# Nanobody substitutions against a RelE/StbE family toxin

The target is a bacterial type II toxin-antitoxin system mRNA interferase toxin of the RelE/StbE family.

Target sequence: MVLFLTKTFQKNFQKLPKNIQTKVENSLRKIHLNPYTGKKLLGELEGEFSFRLGKYRIIYFIYREKNIWIETVRHRKDVYKKK

Starting nanobody, numbered sequentially along the chain: QVQLAETGGGLVQPGGARTLSCAASESISSLYSTGWYRQAPGKPRELVAEIFQVGIKIYGDSLKGRFTISRDNAANTVNLQMNNLAPEDTALYYCNAFSADGRNPDQYWGQGTQVTVSS

Here is the predicted structure of the unmutated complex.
């Protein structure tokens, strides 16, 4: 599987403290190795996933069983408010 | 179209080091990501390392911190420094790139360079 970082994720990532950026990088490695390690969200289509990183969540989905799309990294309280 | 050319492969003794380089036909700073994959005989192709335009680096799980990916913008190359090489690192190493960010970015592969670790 191949991992893609959306522009939204890239902007979110750049605003994070450096110590959190390092933890996000390690989390992306884990998601890449096993994309089903995150929890499936109550999504509308294709099943979005959430990977927990302390107070943050990495939101991603698997497209056509080949590609992992990293959509955003955001604070836990904001995960279920936005579509 | 992005063309990728790998250099730096060859025969290496166990415990040795080697640097692979990937030259791109376009500026590497304009590519969404560039990276290295490898394939040993009888095994699926696996991620070695990837560096994204924003500087995020991802490494394959089996590398145990022995490999480092970097960009050299002046040389327009993406380099893979490999240290403490072992026979299990013997593989055909491919440079890989994704062009412009988008829902379906185009993917490009080099022809590969062989790294062989043997005494």
């Amino acid at each position: 599987m191949v991992l893609f970082l959306t522009k939204t994720f890239q902007k979110n990532f750049q605003k994070l403290p450096k110590n959190i950026q390092t933890k996000v990088e390690n989390s992306l490695r884990k998601i890449h190795l096993n994309p089903y390690t995150g929890k499936k969200l109550l999504g509308e289509l294709e099943g979005e996933f959430s990977f927990r990183l302390g107070k943050y969540r990495i939101i991603y989905f698997i497209y056509r069983e080949k590609n992992i799309w990293i959509e955003t990294v955001r604070h836990r309280k904001d995960v279920y408010k936005k579509k | 179209q992005v063309q990728l050319a790998e250099t730096g492969g060859g025969l290496v003794q166990p415990g040795g080091a080697r640097t692979l380089s990937c030259a791109a036909s376009e500026s590497i700073s304009s590519l969404y990501s560039t990276g290295w994959y490898r394939q040993a005989p009888g095994k699926p192709r696996e991620l070695v390392a990837e560096i994204f335009q924003v500087g995020i680096k991802i490494y394959g799980d089996s590398l145990k911190g022995r490999f480092t990916i970097s960009r050299d913008n002046a040389a327009n190359t993406v380099n893979l420094q490999m240290n403490n090489l072992a026979p299990e690192d013997t593989a055909l190493y491919y440079c890989n790139a994704f062009s412009a960010d988008g829902r379906n970015p185009d993917q490009y592969w080099g022809q590969g360079t062989q790294v062989t670790v043997s005494s």

All structures and binding effects here are computed, and only experiments could confirm them.

## 1. Design E50->L/I56->L/R103->Y

Does binding survive E50->L/I56->L/R103->Y intact?

Prediction: It is about unchanged. These substitutions remove a charge each from CDR2 and CDR3 and reshape a hydrophobic CDR2 side chain. Neither this design nor the starting nanobody has a reliable pose, so contacts cannot be compared. The starting nanobody remains the current lead.

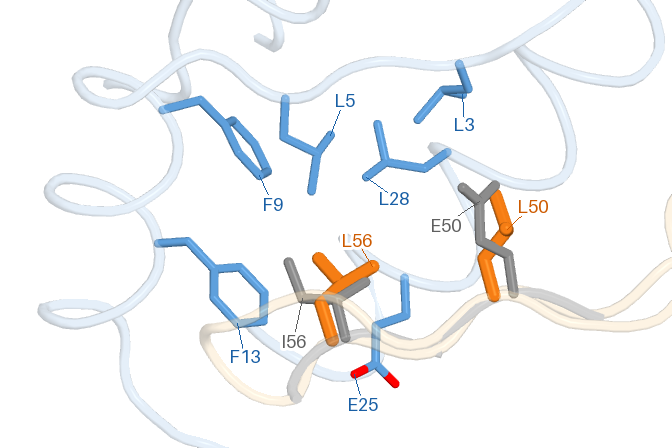
I56->L and E50->L with target L3, L5, F9, F13, E25 and L28, showing old side chains in gray, new ones in orange and target residues in blue. Dashes in these pictures mark polar contacts in a single prediction; a bond that most other predictions lack is treated as absent in the text.

## 2. Design Y32->I/I56->T/D101->E

Does Y32->I/I56->T/D101->E hurt binding?

Prediction: Yes, it hurts. CDR1 loses an aromatic ring, CDR2 becomes more polar and an acidic CDR3 side chain lengthens. The pose is still uncertain, so contacts offer no explanation. None of the three is kept.

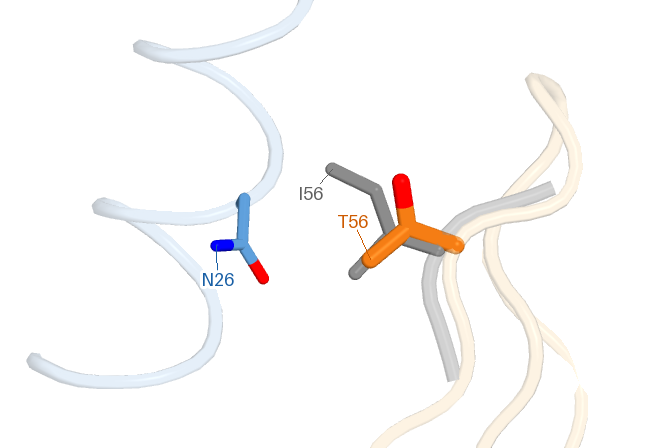
I56->T with target N26, the old binder superimposed on the new pose.

## 3. Design Y32->D/I58->L/R103->Y

Is Y32->D/I58->L/R103->Y better, worse or the same as the current lead for binding?

Prediction: Far better. A well-defined pose appears. D32 in CDR1 forms a salt bridge with target K7, L58 in CDR2 packs against target L3, L28, R29 and H32, and Y103 in CDR3 rests on target F61 and W69.

Each pairing makes chemical sense: an acid meets a lysine, leucine meets a partly hydrophobic surface, and a ring meets other rings. No single substitution can take the credit, and R103->Y brought no gain with its partners in design 1. This design becomes the current lead.

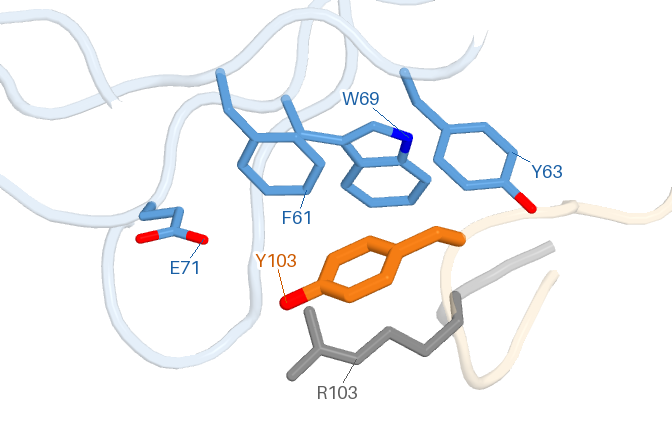
R103->Y with target F61, Y63, W69 and E71.

## 4. Design E50->D/Y103->F

Is binding worse or better with E50->D/Y103->F?

Prediction: Worse. E50 in CDR2 only grazes target L3, and the shorter D50 makes no lasting contact. F103 keeps the tyrosine's packing against target F61 and W69. The cost could come from the shortened acid, the missing hydroxyl or both. The current lead stands.

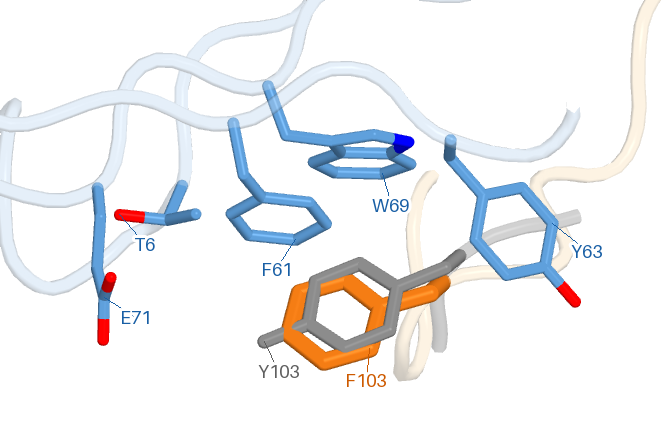
Y103->F with target T6, F61, Y63, W69 and E71.

## 5. Design F52->I/G102->D

Is F52->I/G102->D expected to increase affinity?

Prediction: No, a large decrease is expected. In the current lead, F52 in CDR2 covers target strand residues L3 and L5, while G102 in CDR3 lightly touches target W69. The variant has no dependable pose. Isoleucine may cover the leucines poorly, or aspartate may restrict the loop and bring charge near the tryptophan. Both are dropped.

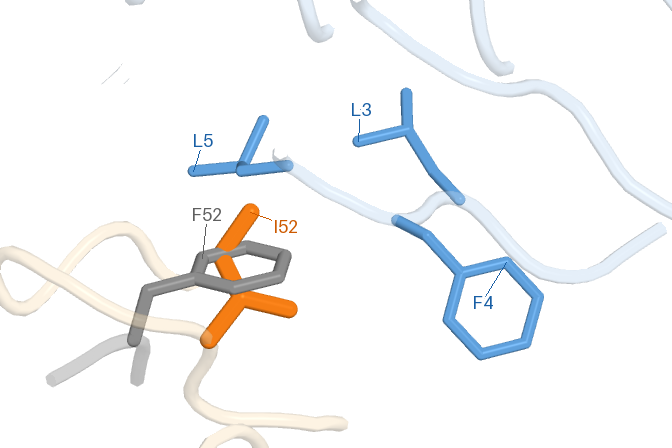
F52->I with target L3, F4 and L5.

## 6. Design K57->T/P105->V

What impact does K57->T/P105->V have on binding strength?

Prediction: Binding strength increases. K57 in CDR2 only brushes target E25, whereas T57 makes a backbone hydrogen bond with target R29. In CDR3, V105 packs against target F4 and W69, as the proline did.

Removing a positive charge near an arginine may let CDR2 settle against the helix, and valine may relax CDR3, but the effects cannot be separated. Both are carried into the current lead.

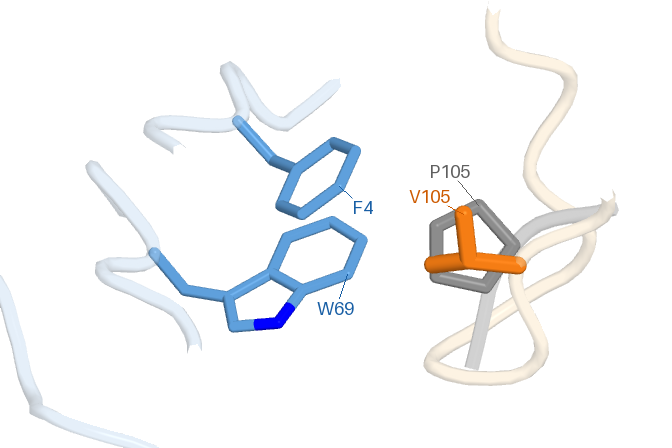
P105->V with target F4 and W69.

## 7. Design L58->P

Does binding survive L58->P intact?

Prediction: No, it weakens sharply. The binder's L58 spans target L3 on a strand and L28 and R29 on a helix. With proline, the pose becomes unreliable. Proline has less reach, lacks a backbone NH and constrains the chain, which probably disrupts this stretch of CDR2. L58 stays.

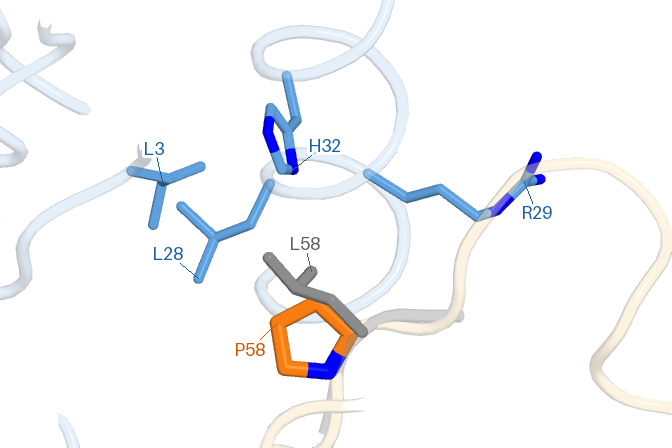
L58->P with target L3, L28, R29 and H32.

## 8. Design F98->Y

Does F98->Y hurt binding?

Prediction: No, binding is essentially unchanged. F98 in CDR3 packs against target V2 and F4. Tyrosine keeps F4, loses V2 and adds a hydrogen bond to the backbone of target L5, while the binder's Y103 gains packing against target E71. The gains and the loss appear to cancel, and F98 is retained.

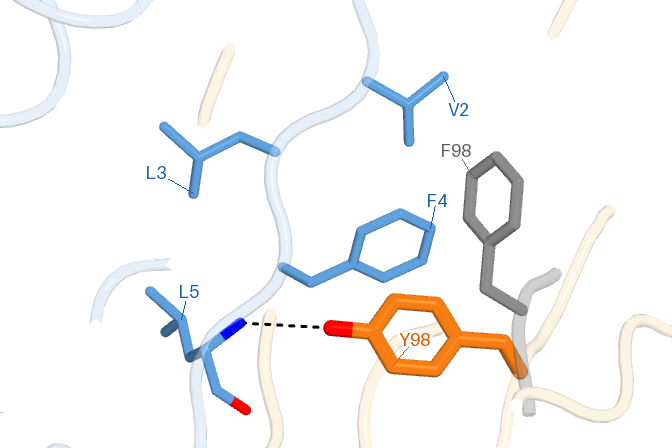
F98->Y with target V2, L3, F4 and L5.

## 9. Design Q53->R/I56->L

Is Q53->R/I56->L better, worse or the same as the current lead for binding?

Prediction: Worse. In CDR2, Q53 skims target K7 and Q10, and arginine skims only Q10. L56 keeps the isoleucine's contacts with target F9, F13, E25 and L28 and adds L5. Elsewhere, binder L47 reaches target H32 and binder D61 forms a salt bridge with target R29, but binder F52 loses target L3.

The added contacts do not explain the decline. A positive charge near target K7 or a shifted CDR2 could be responsible. Neither substitution is kept.

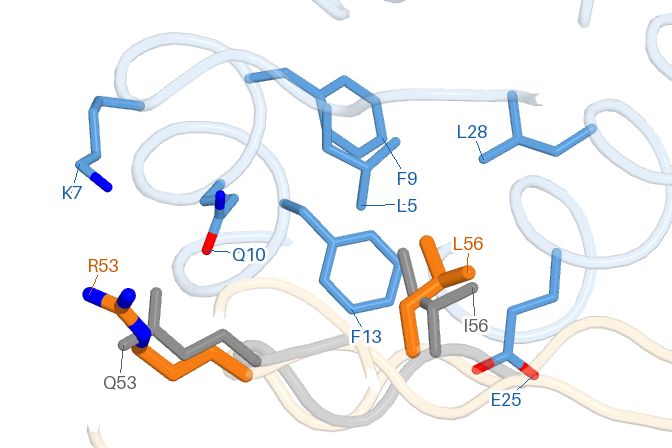
I56->L and Q53->R with target L5, K7, F9, Q10, F13, E25 and L28.

## 10. Design L58->M

Is binding worse or better with L58->M?

Prediction: Worse. Methionine in this CDR2 position keeps the leucine's contacts with target L3, L28 and R29 and adds H32, so contacts alone do not account for the result. A branched, less flexible leucine may simply fit better. The current lead is unchanged.

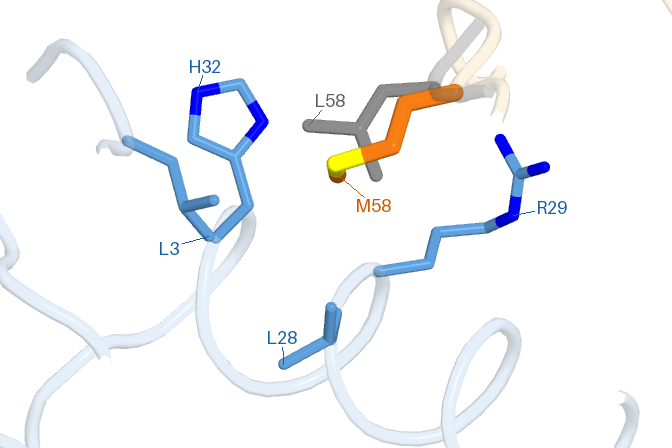
L58->M with target L3, L28, R29 and H32.

## 11. Design I56->V

Is I56->V expected to increase affinity?

Prediction: No, a decrease is expected. The binder's I56 sits among F9, F13, E25 and L28 on the target's helices. Valine, one carbon smaller, keeps F13 and E25 and picks up L5, but loses F9 and L28. It probably underfills this hydrophobic pocket, and I56 stays.

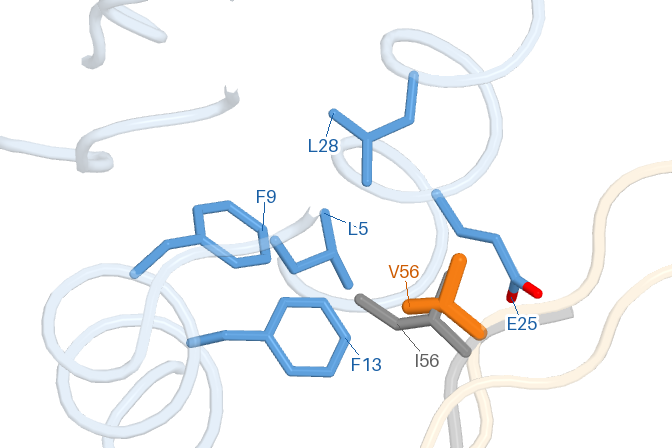
I56->V with target L5, F9, F13, E25 and L28.

## 12. Design V54->T

What impact does V54->T have on binding strength?

Prediction: Binding strength falls steeply. V54 in CDR2 lies against target helix residues Q10, F13 and Q14. Threonine keeps both glutamines and forms hydrogen bonds with Q10, but loses F13. Binder I56 also loses target E25 and L28, although binder L47 gains target H32.

The two side chains are similar in shape, so the likely problem is a hydroxyl where a methyl suited the aromatic ring. V54 is retained.

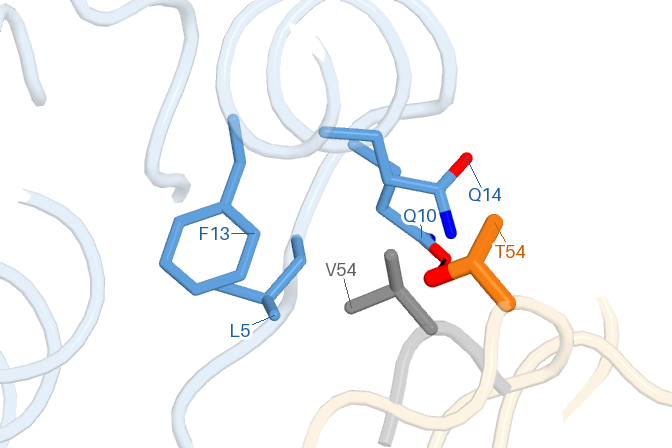
V54->T with target L5, Q10, F13 and Q14.

## 13. Design Q53->F/L58->F/Y103->F

Does binding survive Q53->F/L58->F/Y103->F intact?

Prediction: No, it weakens greatly. No convincing pose remains. Rings replace the binder's Q53, near target K7 and Q10, and its L58, against target L3, L28 and R29. F103 also lacks the hydroxyl with which Y103 hydrogen-bonds to target E71 in the current lead. Crowding and the lost bond are both plausible causes. All three are discarded.

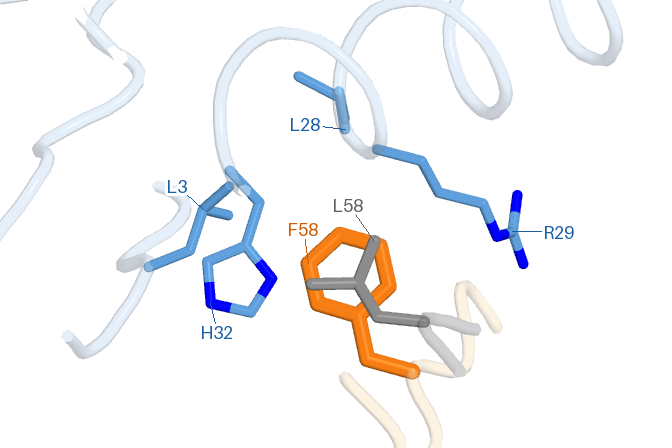
L58->F with target L3, L28, R29 and H32.

## 14. Design G55->V/L58->F

Does G55->V/L58->F hurt binding?

Prediction: Yes, severely. Again the model cannot place the binder with confidence. G55 in CDR2 lightly touches target E25 and may need glycine's backbone freedom, while a ring at binder position 58 may crowd target L3, L28 and R29. Both designs with L58->F fare badly, though neither isolates it. The current lead stands.

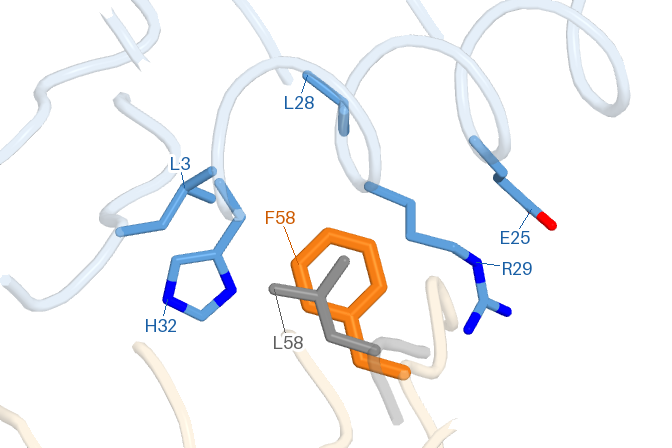
L58->F with target L3, E25, L28, R29 and H32.

## 15. Design F52->Y

Is F52->Y better, worse or the same as the current lead for binding?

Prediction: About the same. Tyrosine preserves this CDR2 ring's packing against target L3 and L5 and adds a hydrogen bond to the L3 backbone, while binder L58 loses target L28. The site seems to tolerate a hydroxyl without rewarding it. F52 stays.

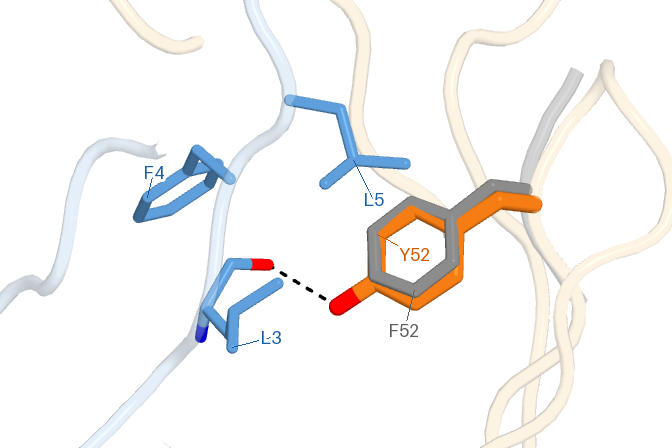
F52->Y with target L3, F4 and L5.

## 16. Design I56->N/V105->M

Is binding worse or better with I56->N/V105->M?

Prediction: Far worse. The pose is no longer well defined. Asparagine puts a polar amide at the CDR2 position that faced target F9, F13 and L28, and methionine lengthens the CDR3 side chain that met target F4 and W69. The sensitivity seen with I56->V makes asparagine a suspect, but methionine may contribute. Neither is carried forward.

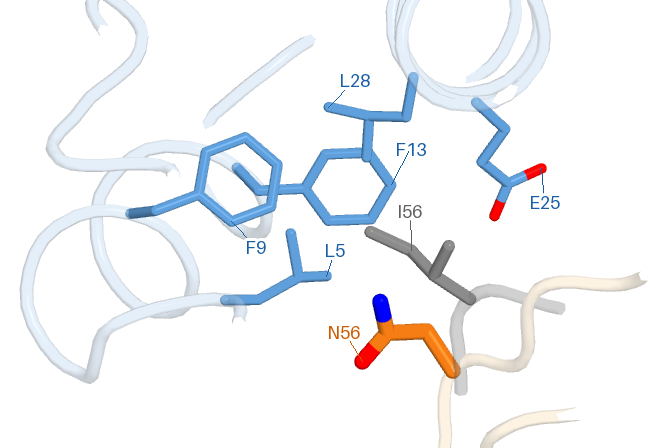
I56->N with target L5, F9, F13, E25 and L28.

## 17. Design F98->L

Is F98->L expected to increase affinity?

Prediction: No, a decrease is expected. The binder's F98 packs against target V2 and F4, whereas leucine loses F4 and only grazes V2. Since tyrosine held F4 and was tolerated, an aromatic ring's reach and flat face probably matter here. F98 remains.

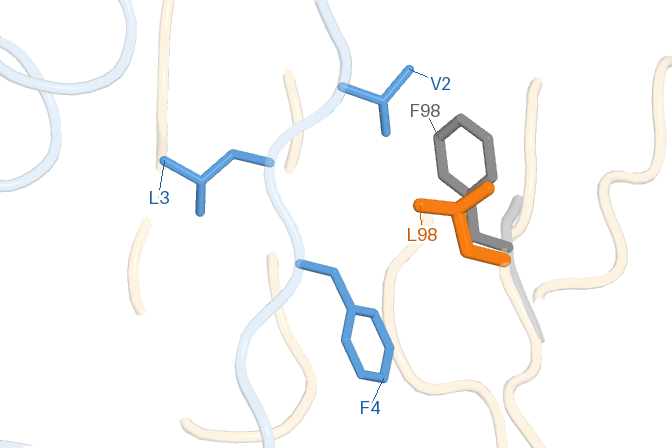
F98->L with target V2, L3 and F4.

## 18. Design F52->L/Y59->V/Y103->F

What impact does F52->L/Y59->V/Y103->F have on binding strength?

Prediction: Binding strength decreases. In CDR2, L52 keeps target L5 but loses L3, and V59 gives up the tyrosine's light touch on target R29. F103 keeps target F61 and W69 and adds Y63, but cannot hydrogen-bond to E71.

Binder D32 trades its salt bridge with target K7 for packing against F4, and binder V105 loses target W69. Binder Q53 and A100 pack more closely against target Q10 and W69, respectively, apparently without making up the losses. The blame cannot be assigned to one substitution, and none is kept.

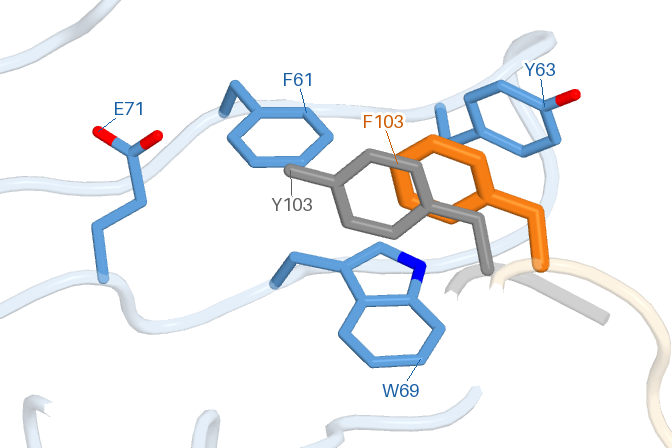
Y103->F with target F61, Y63, W69 and E71.

## 19. Design A100->I

Does binding survive A100->I intact?

Prediction: Yes, and it improves. A100 in CDR3 hardly reaches target W69, while isoleucine packs against both F4 and W69. Binder Y103 also gains packing against target E71, though binder L58 loses target L28. The larger hydrophobic side chain probably fills unused space over the two rings. This design becomes the current lead.

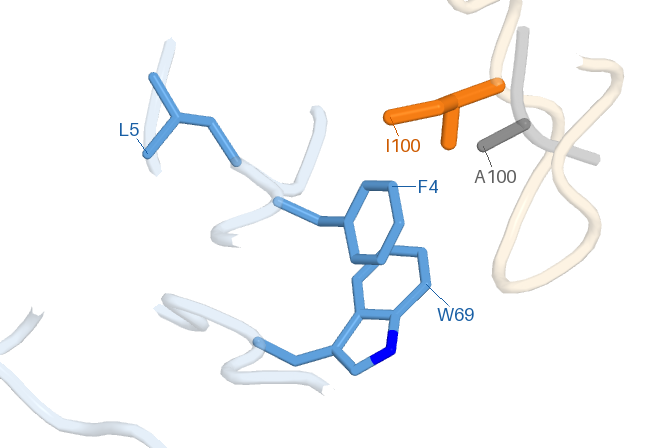
A100->I with target F4, L5 and W69.

## What does this target want from a binder?

The best design overall carries Y32->D/K57->T/I58->L/A100->I/R103->Y/P105->V. It has a confidently modelled interface and is predicted to bind far better than the starting nanobody.

Final sequence: QVQLAETGGGLVQPGGARTLSCAASESISSLDSTGWYRQAPGKPRELVAEIFQVGITLYGDSLKGRFTISRDNAANTVNLQMNNLAPEDTALYYCNAFSIDGYNVDQYWGQGTQVTVSS

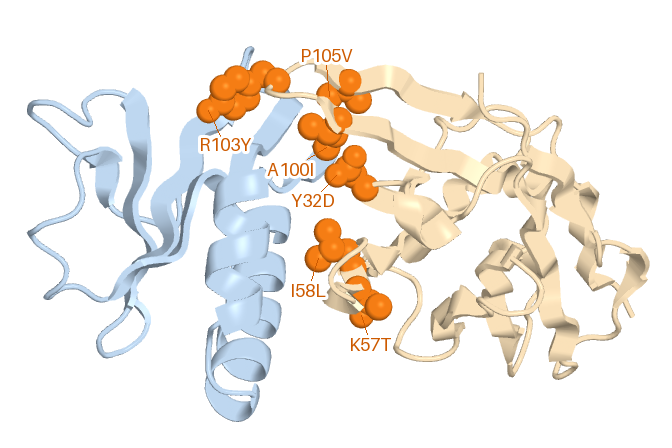
The whole final complex, with the target in pale blue, the binder in pale orange and side chains that differ from the start as orange spheres.

The predictions favor close hydrophobic packing by two loops. In CDR2, they favor an aromatic residue at 52 over target L3 and L5, valine at 54 against target F13, and isoleucine at 56 among target F9, F13 and L28. T57 supplies hydrogen bonds to target E25 and R29, and leucine at 58 fits against target L3, R29 and H32.

In CDR3, they favor an aromatic residue at 98 against target F4, with branched hydrophobic residues at 100 and 105 covering target F4 and W69. Y103 packs against target F61 and W69 and hydrogen-bonds to E71. Support for T57, Y103 and V105 comes only from combined substitutions, as it does for D32, whose salt bridge is not among the final design's main contacts.

The predictions argue against a hydroxyl at binder position 54, a smaller residue at 56, leucine at 98, and proline or methionine at 58. Phenylalanine at 58 and removal of the ring at 52 are also suspect. Extra hydrogen bonds bring no predicted gain here when they come at the expense of hydrophobic packing.